The target was a DUF4326 domain-containing protein from Mycobacteriaceae.

Target sequence: MPERIQRKRTKGWKTPMCSCGCGTPARYVGRPGKWGNPFQVIETTPGHWSVIDENDVDYTEPPGGWTNKQRAMWKATGLYHNELVQWSEKHMMLPELRGHDLVCWCPLDSPCHADVLLHHANWDDAHA

Starting antibody Fv, with each chain numbered sequentially: VH: QVQLQQSGPELVKPGASVKMSCKASGYFFTFYFMGWVKQRTGQGLEWIGEIAPKHGHTYYNEKFKDKATLTADKSSNTAYMQLSSLTSEDSAVYFCARSLGLVTPYYAYWGQGTTVTVSS VL: DIELTQSPASLSASVGETVTITCRASGNIGNNVAWYQQKQGKSPQLLVYKASNLADGVPSRFSGSGSGTQYSLKINSLQPEDFGSYYCQHSGGDDSYTFGGGTKLEIK

Folding the sequences together gives this model.
């Protein structure tokens, strides 16, 4: 199965080759590319996180924000999922990601929109 | 089809612990949150918490944080809830439920419930 | 924490009537509302999510509405199979998702 890879800022780090054997590097799916997650997790007051999109629309559910950052990260991931399943053009473009490892900045033990992309690019309706 | 099959009824003594299961089929188990809901006889629904099986991340109603422990076994597509230090207040039906979307708490699919009876 | 007050606690109505069940939140919950039906001895079933979206397979006689702190479930042309209990739920809390106290709908 294709995997999510965390992009690093360490000196000398470069995108690894995709594990599928295709001969090309793993695909970057972060911002500002077309696959980037427009729903951002922002610490709006100390210890409280909000989810705000590129147009400053606030999707934060609890008053004053979540005190658990991962809760906010799951919200941003879920919003991405909802946009993806409703956007028919993304479904037509998802084949370009099929079978390829995906790269983003998120830690591997944290929720990430790349997990949504891995699922939808590699999973048919027949596996629903 | 999405199906959630829960373990059978439990009769337990006060102070004991119980662990119940929720076996999932018909979907990609690790992709969706699994929630847990309590209902005492003749009473309403109470949200206990939820688990994201892929990462093992758990989120609890503060009321249940010291009572319930949520786990998941990805290899068997099974979520578990353990209740500790049982009292008569824990006698209830316990449901597992899968979210409609990835993380939304709109529970579209429900198990049949596990009845726990705590008697002295 | 946000609390939900559901009213009425019980309701009797005749087949063919239109009924409305309300759910009031102690603070703004931003359309983060679901409605569930539970028939006696059965598991709950999702009726409405995100305040106004019908879940798959739910008859169009059901509708949800509301904003801010006030939300409603409306049942047009009540049918015999609609009796049971109804619960609202919100997801606007930090670590807790609260259910309303429920409404028991009895058909007369």

All structures and binding effects described here were computed, and none were measured.

## Variant 1: heavy Y59N

Heavy Y59, in CDR-H2, lay against target R71 and hydrogen-bonded to target W74. Replacing it with asparagine was predicted to be very harmful. The variant could not be placed reliably on the target, possibly because asparagine lacked the ring's reach and surface. The starting design remained the template, the best design so far and the basis for the next variant.

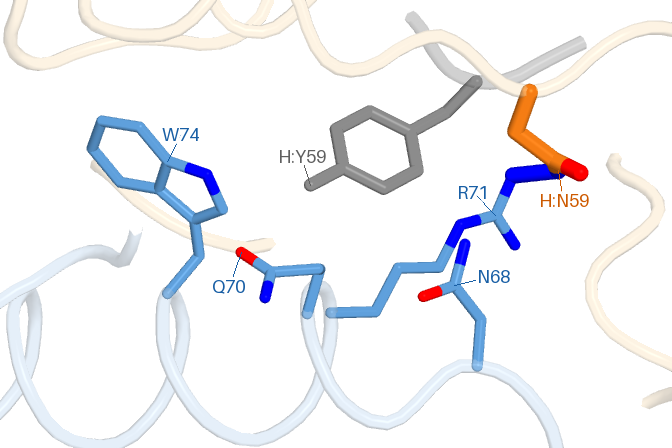
Heavy Y59N near target R71 and W74, with the old side chain in gray, the new one in orange and target residues in blue. These views use one predicted model apiece and draw its polar contacts as dashes; only those that persist from model to model count as bonds in the text.

## Variant 2: heavy F28L and light G92D

Heavy F28 contacted target H119 and W123, while light G92 grazed target E61, P62 and P63. The substitutions were predicted to be harmless but of no benefit, and were not kept. Heavy L28 retained only H119, suggesting that the W123 contact was dispensable, although a new salt bridge between light K50 and target E61 may have compensated.

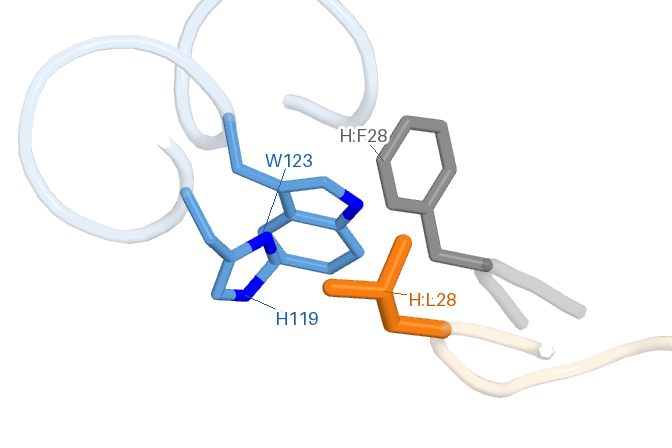
Heavy F28L beside target H119 and W123.

## Variant 3: heavy H57N and light D95G

Heavy H57 rested against target Q70 and hydrogen-bonded to it and to the target D109 backbone. Light D95 only brushed target R71. The variant was expected to be a weaker binder than the template. No dependable binding arrangement emerged; loss of the histidine's interactions was a plausible cause, but the substitutions were not separated.

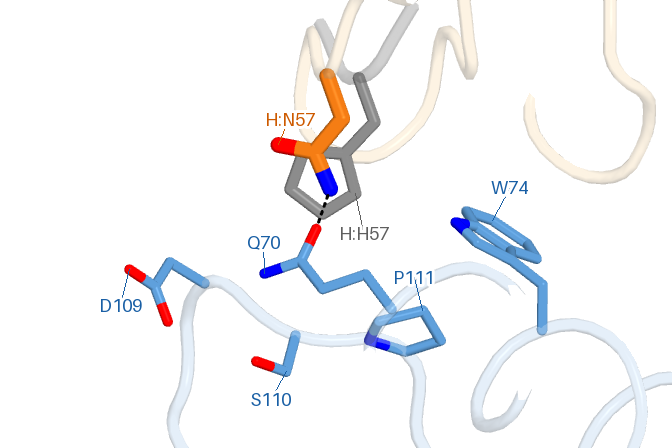
Heavy H57N near target Q70 and D109.

## Variant 4: heavy L102M and V103T

In CDR-H3, heavy L102 contacted target T77, G78 and H81, and heavy V103 contacted target W74. Together, the substitutions were expected to help greatly, and this variant became the template.

Heavy M102 kept the leucine's partners. Heavy T103 lay against target K75, G78 and L79, with a hydrogen bond from its backbone to K75. Light N28 and N32 gained interactions with target P63 and the E61 backbone, respectively, while heavy Y59 lost its hydrogen bond to W74. The loop probably fitted the target helix better, though neither substitution could be credited alone.

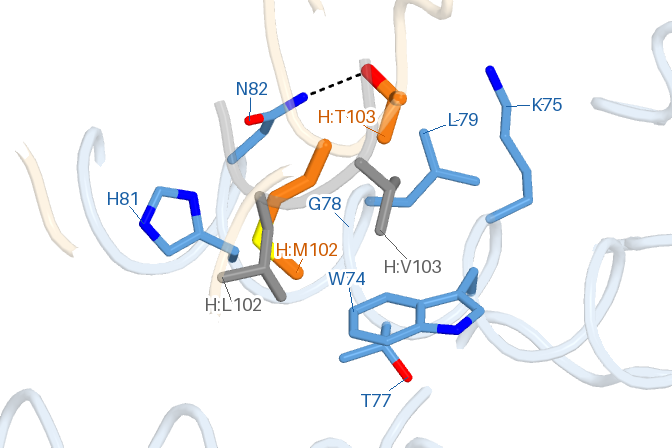
Heavy L102M and V103T with target W74, K75, T77, G78, L79 and H81.

## Variant 5: heavy P105D and light G93S

Heavy P105 made marginal contact with target E61, and light G93 had no consistent partner. The pair was predicted to be harmful and was dropped. Light S93 gained contact with target P62 and hydrogen bonds to target T67. Heavy D105 formed a salt bridge with target R71 but also approached the acidic E61. Repulsion, or the loss of proline's rigidity, may have outweighed the gains.

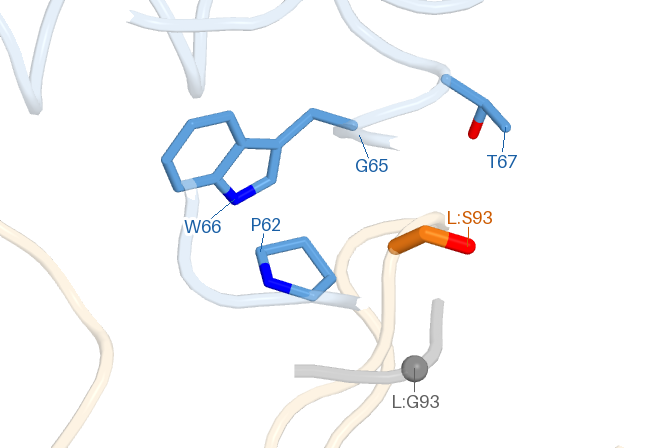
Light G93S near target P62 and T67, with the old binder superimposed on the new pose.

## Variant 6: heavy P105D

Heavy P105, at the fringe of target E61, was next replaced alone. This substitution was also expected to hurt, so the template kept proline. The aspartate again sat near E61, now without the salt bridge to target R71. The predicted penalty thus did not require light G93S, and was consistent with charge repulsion or a loosened CDR-H3.

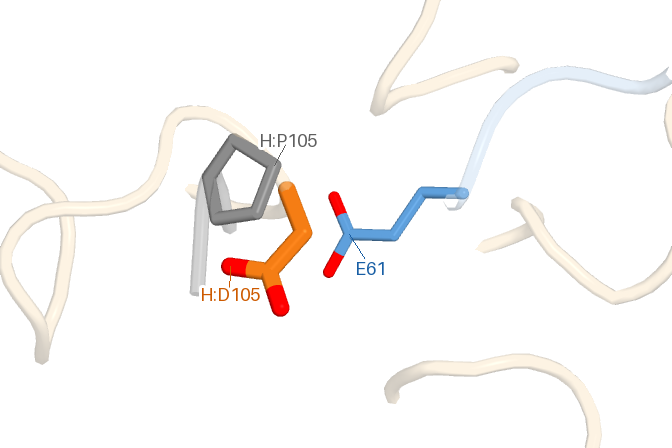
Heavy P105D beside target E61.

## Variant 7: heavy F33I and light D95N

In the template, heavy F33 lay against target W74 and light D95 formed a salt bridge with target R71. The variant was expected to be a weaker binder and was set aside. Heavy I33 still touched W74, and light N95 hydrogen-bonded to target T67 and R71. Losing either the aromatic ring or the charge pair could have been responsible.

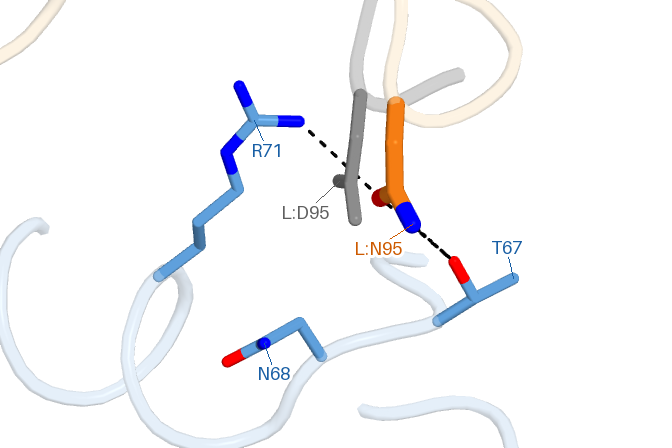
Light D95N with target T67, N68 and R71.

## Variant 8: heavy F31Y and A52L

Heavy F31 contacted target H81 and H119, whereas heavy A52 had no stable contact in this template. The combination was predicted to be very harmful and was not retained. Heavy Y31 gave up H81 and hydrogen-bonded to the target D115 backbone. Heavy L52 reached target W74, and heavy H55 lost contact with target D109. The bulkier leucine may have crowded CDR-H2, though the tyrosine could also have contributed.

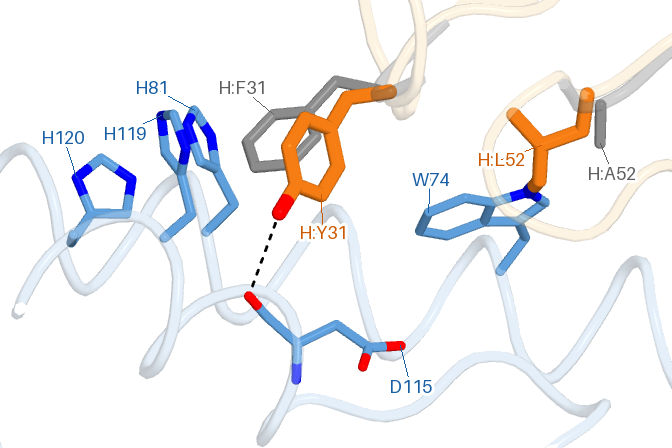
Heavy F31Y and A52L among target W74, H81, D115 and H119.

## Variant 9: heavy F33Y

This substitution added a hydroxyl to heavy F33, whose ring contacted target W74. It was predicted to be helpful and entered the template. Heavy Y33 preserved that contact and hydrogen-bonded to target R71, while heavy Y59 gained contact with target N68. Tyrosine probably suited the site by offering a ring to the tryptophan and a polar tip to the arginine.

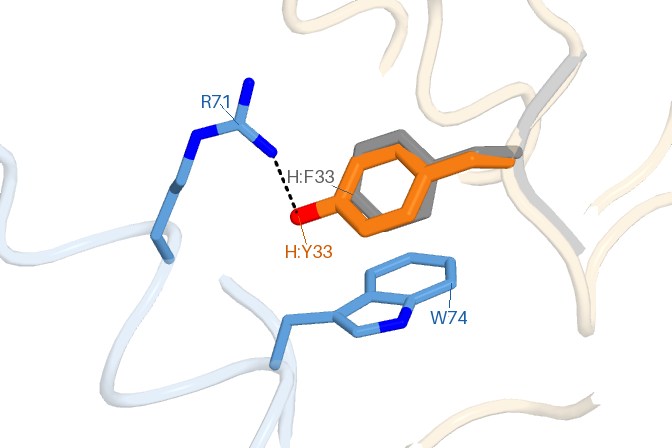
Heavy F33Y with target R71 and W74.

## Variant 10: heavy Y32R

Heavy Y32 only skimmed target W74. Arginine here was expected to hurt severely, and the template was unchanged. Heavy R32 was equally peripheral, so the contacts did not explain the result. The tyrosine may have supported the antibody's own loop structure.

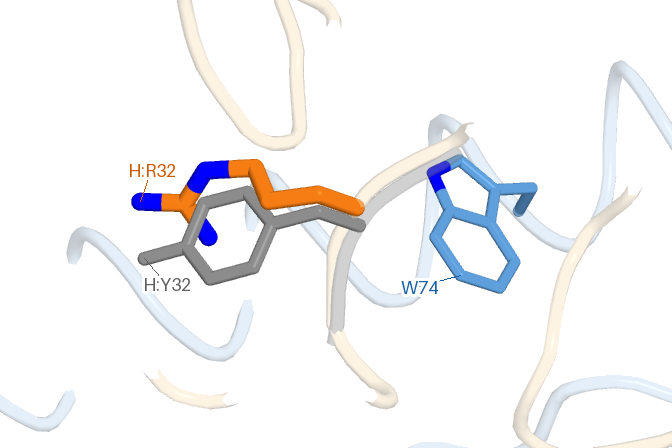
Heavy Y32R near target W74.

## Variant 11: heavy F28I and H55Y

Heavy F28 touched target H119 and W123. Heavy H55 lay against target D109 and S110 and hydrogen-bonded to the S110 backbone. The variant was expected to be a stronger binder and became the template.

Heavy I28 kept only H119. Heavy Y55 contacted target W74, S110 and P111 and hydrogen-bonded to target D115, and heavy H57 also gained P111. A tyrosine spanning helix and loop residues was a plausible source of the gain, but it was not tested alone.

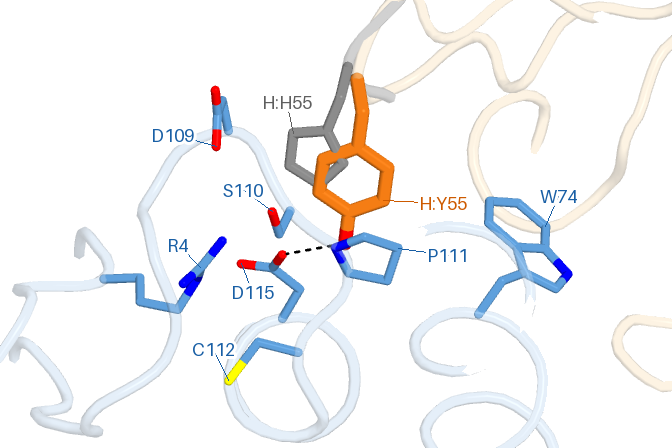
Heavy H55Y among target W74, D109, S110, P111 and D115.

## Variant 12: heavy Y33F and T103V

Both substitutions restored starting residues. Heavy Y33 contacted target W74, though its hydrogen bond to R71 was absent from this template. Heavy T103 engaged target K75, G78 and L79 and now hydrogen-bonded to target N82. The reversal was predicted to be very harmful and was discarded.

Heavy F33 and V103 kept the same packing partners and the backbone bond to K75, but the N82 bond disappeared, and heavy A52 and M102 no longer rested against W74. The hydroxyls therefore appeared important, individually or together.

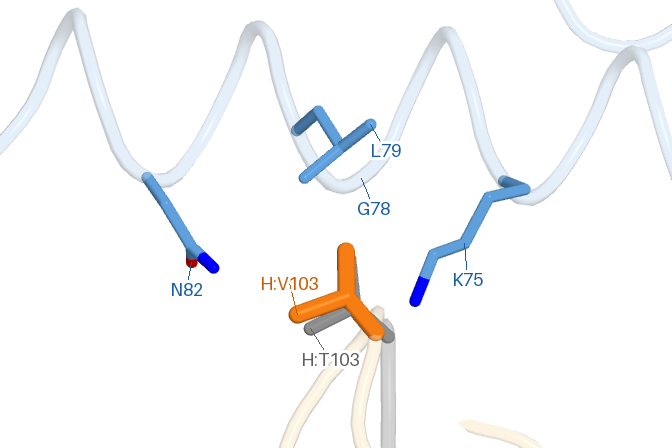
Heavy T103V with target K75, G78, L79 and N82.

## Variant 13: heavy T103R and light D94N

Heavy T103 sat against the target helix, hydrogen-bonding to K75 and N82, and light D94 touched target T67. This variant was expected to be a much weaker binder than the template and was not adopted. Heavy R103 lost those hydrogen bonds and brought a positive charge near K75, a likely penalty. Light N94 gained interactions with target W66, T67 and R71, but its own effect was unresolved.

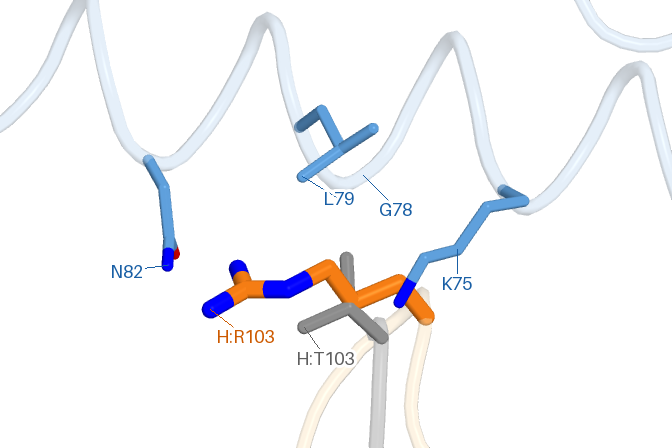
Heavy T103R near target K75, G78, L79 and N82.

## Variant 14: heavy Y33L and light G92V

Heavy Y33 rested on target W74, and light G92 grazed target P62 and P63. The substitutions were expected to hurt greatly and were not kept. Heavy L33 still met W74 and light V92 contacted P63, but heavy T103 lost its bond to target N82, heavy Y59 lost target N68, and light N28 lost P63. As in variant 7, an aliphatic residue may have replaced the ring poorly, although the valine could also have shifted the interface.

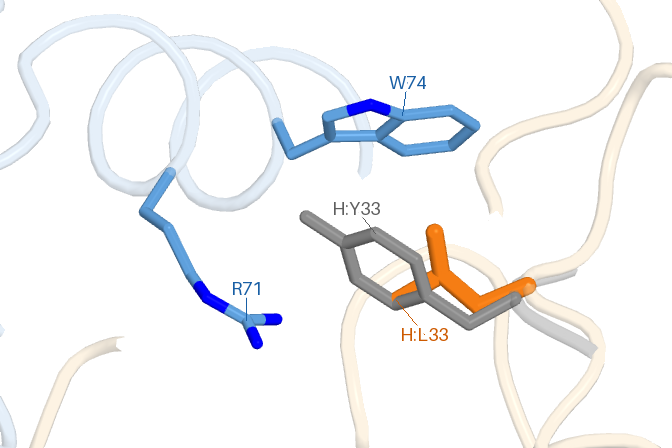
Heavy Y33L beside target R71 and W74.

## Final design and target preferences

The best design was variant 11, carrying heavy F28I, F33Y, H55Y, L102M and V103T with an unchanged light chain. It was expected to be a much stronger binder than the starting antibody, and its interface was modelled with confidence.

Final sequence: VH: QVQLQQSGPELVKPGASVKMSCKASGYIFTFYYMGWVKQRTGQGLEWIGEIAPKYGHTYYNEKFKDKATLTADKSSNTAYMQLSSLTSEDSAVYFCARSLGMTTPYYAYWGQGTTVTVSS VL: DIELTQSPASLSASVGETVTITCRASGNIGNNVAWYQQKQGKSPQLLVYKASNLADGVPSRFSGSGSGTQYSLKINSLQPEDFGSYYCQHSGGDDSYTFGGGTKLEIK

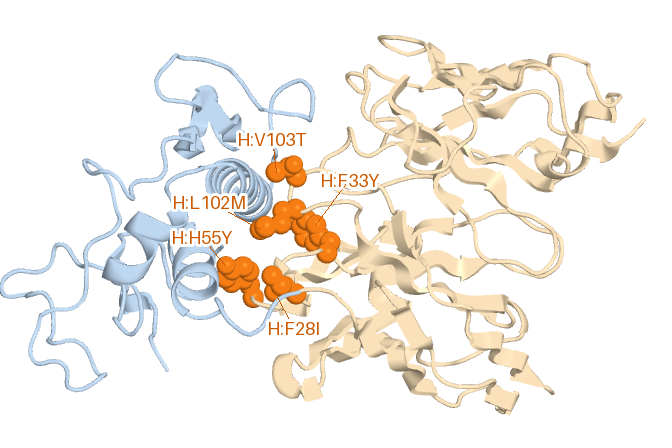
The final complex, with the target in pale blue, the binder in pale orange and side chains that differ from the start as orange spheres.

The predictions favored aromatic residues with polar tips around target R71 and W74, namely tyrosines at heavy 33, 55 and 59. Along the target helix from W74 to N82, they favored flexible methionine at heavy 102 paired with small, polar threonine at heavy 103. Heavy E50 and light Y97 supplied a salt bridge and a hydrogen bond to target R71, heavy H57 bonded to target Q70 and D109, and heavy F31 covered target H81 and H119. At heavy 28, a smaller hydrophobic residue appeared sufficient.

The predictions disfavored heavy Y59N, heavy Y32R and an acid at heavy 105 near target E61. Less certainly, because the substitutions came in pairs, they disfavored aliphatic residues at heavy 33, bulk at heavy 52 and a positive charge at heavy 103 near target K75. Added hydrogen bonds were favored mainly where the surrounding packing and charge pairing were preserved.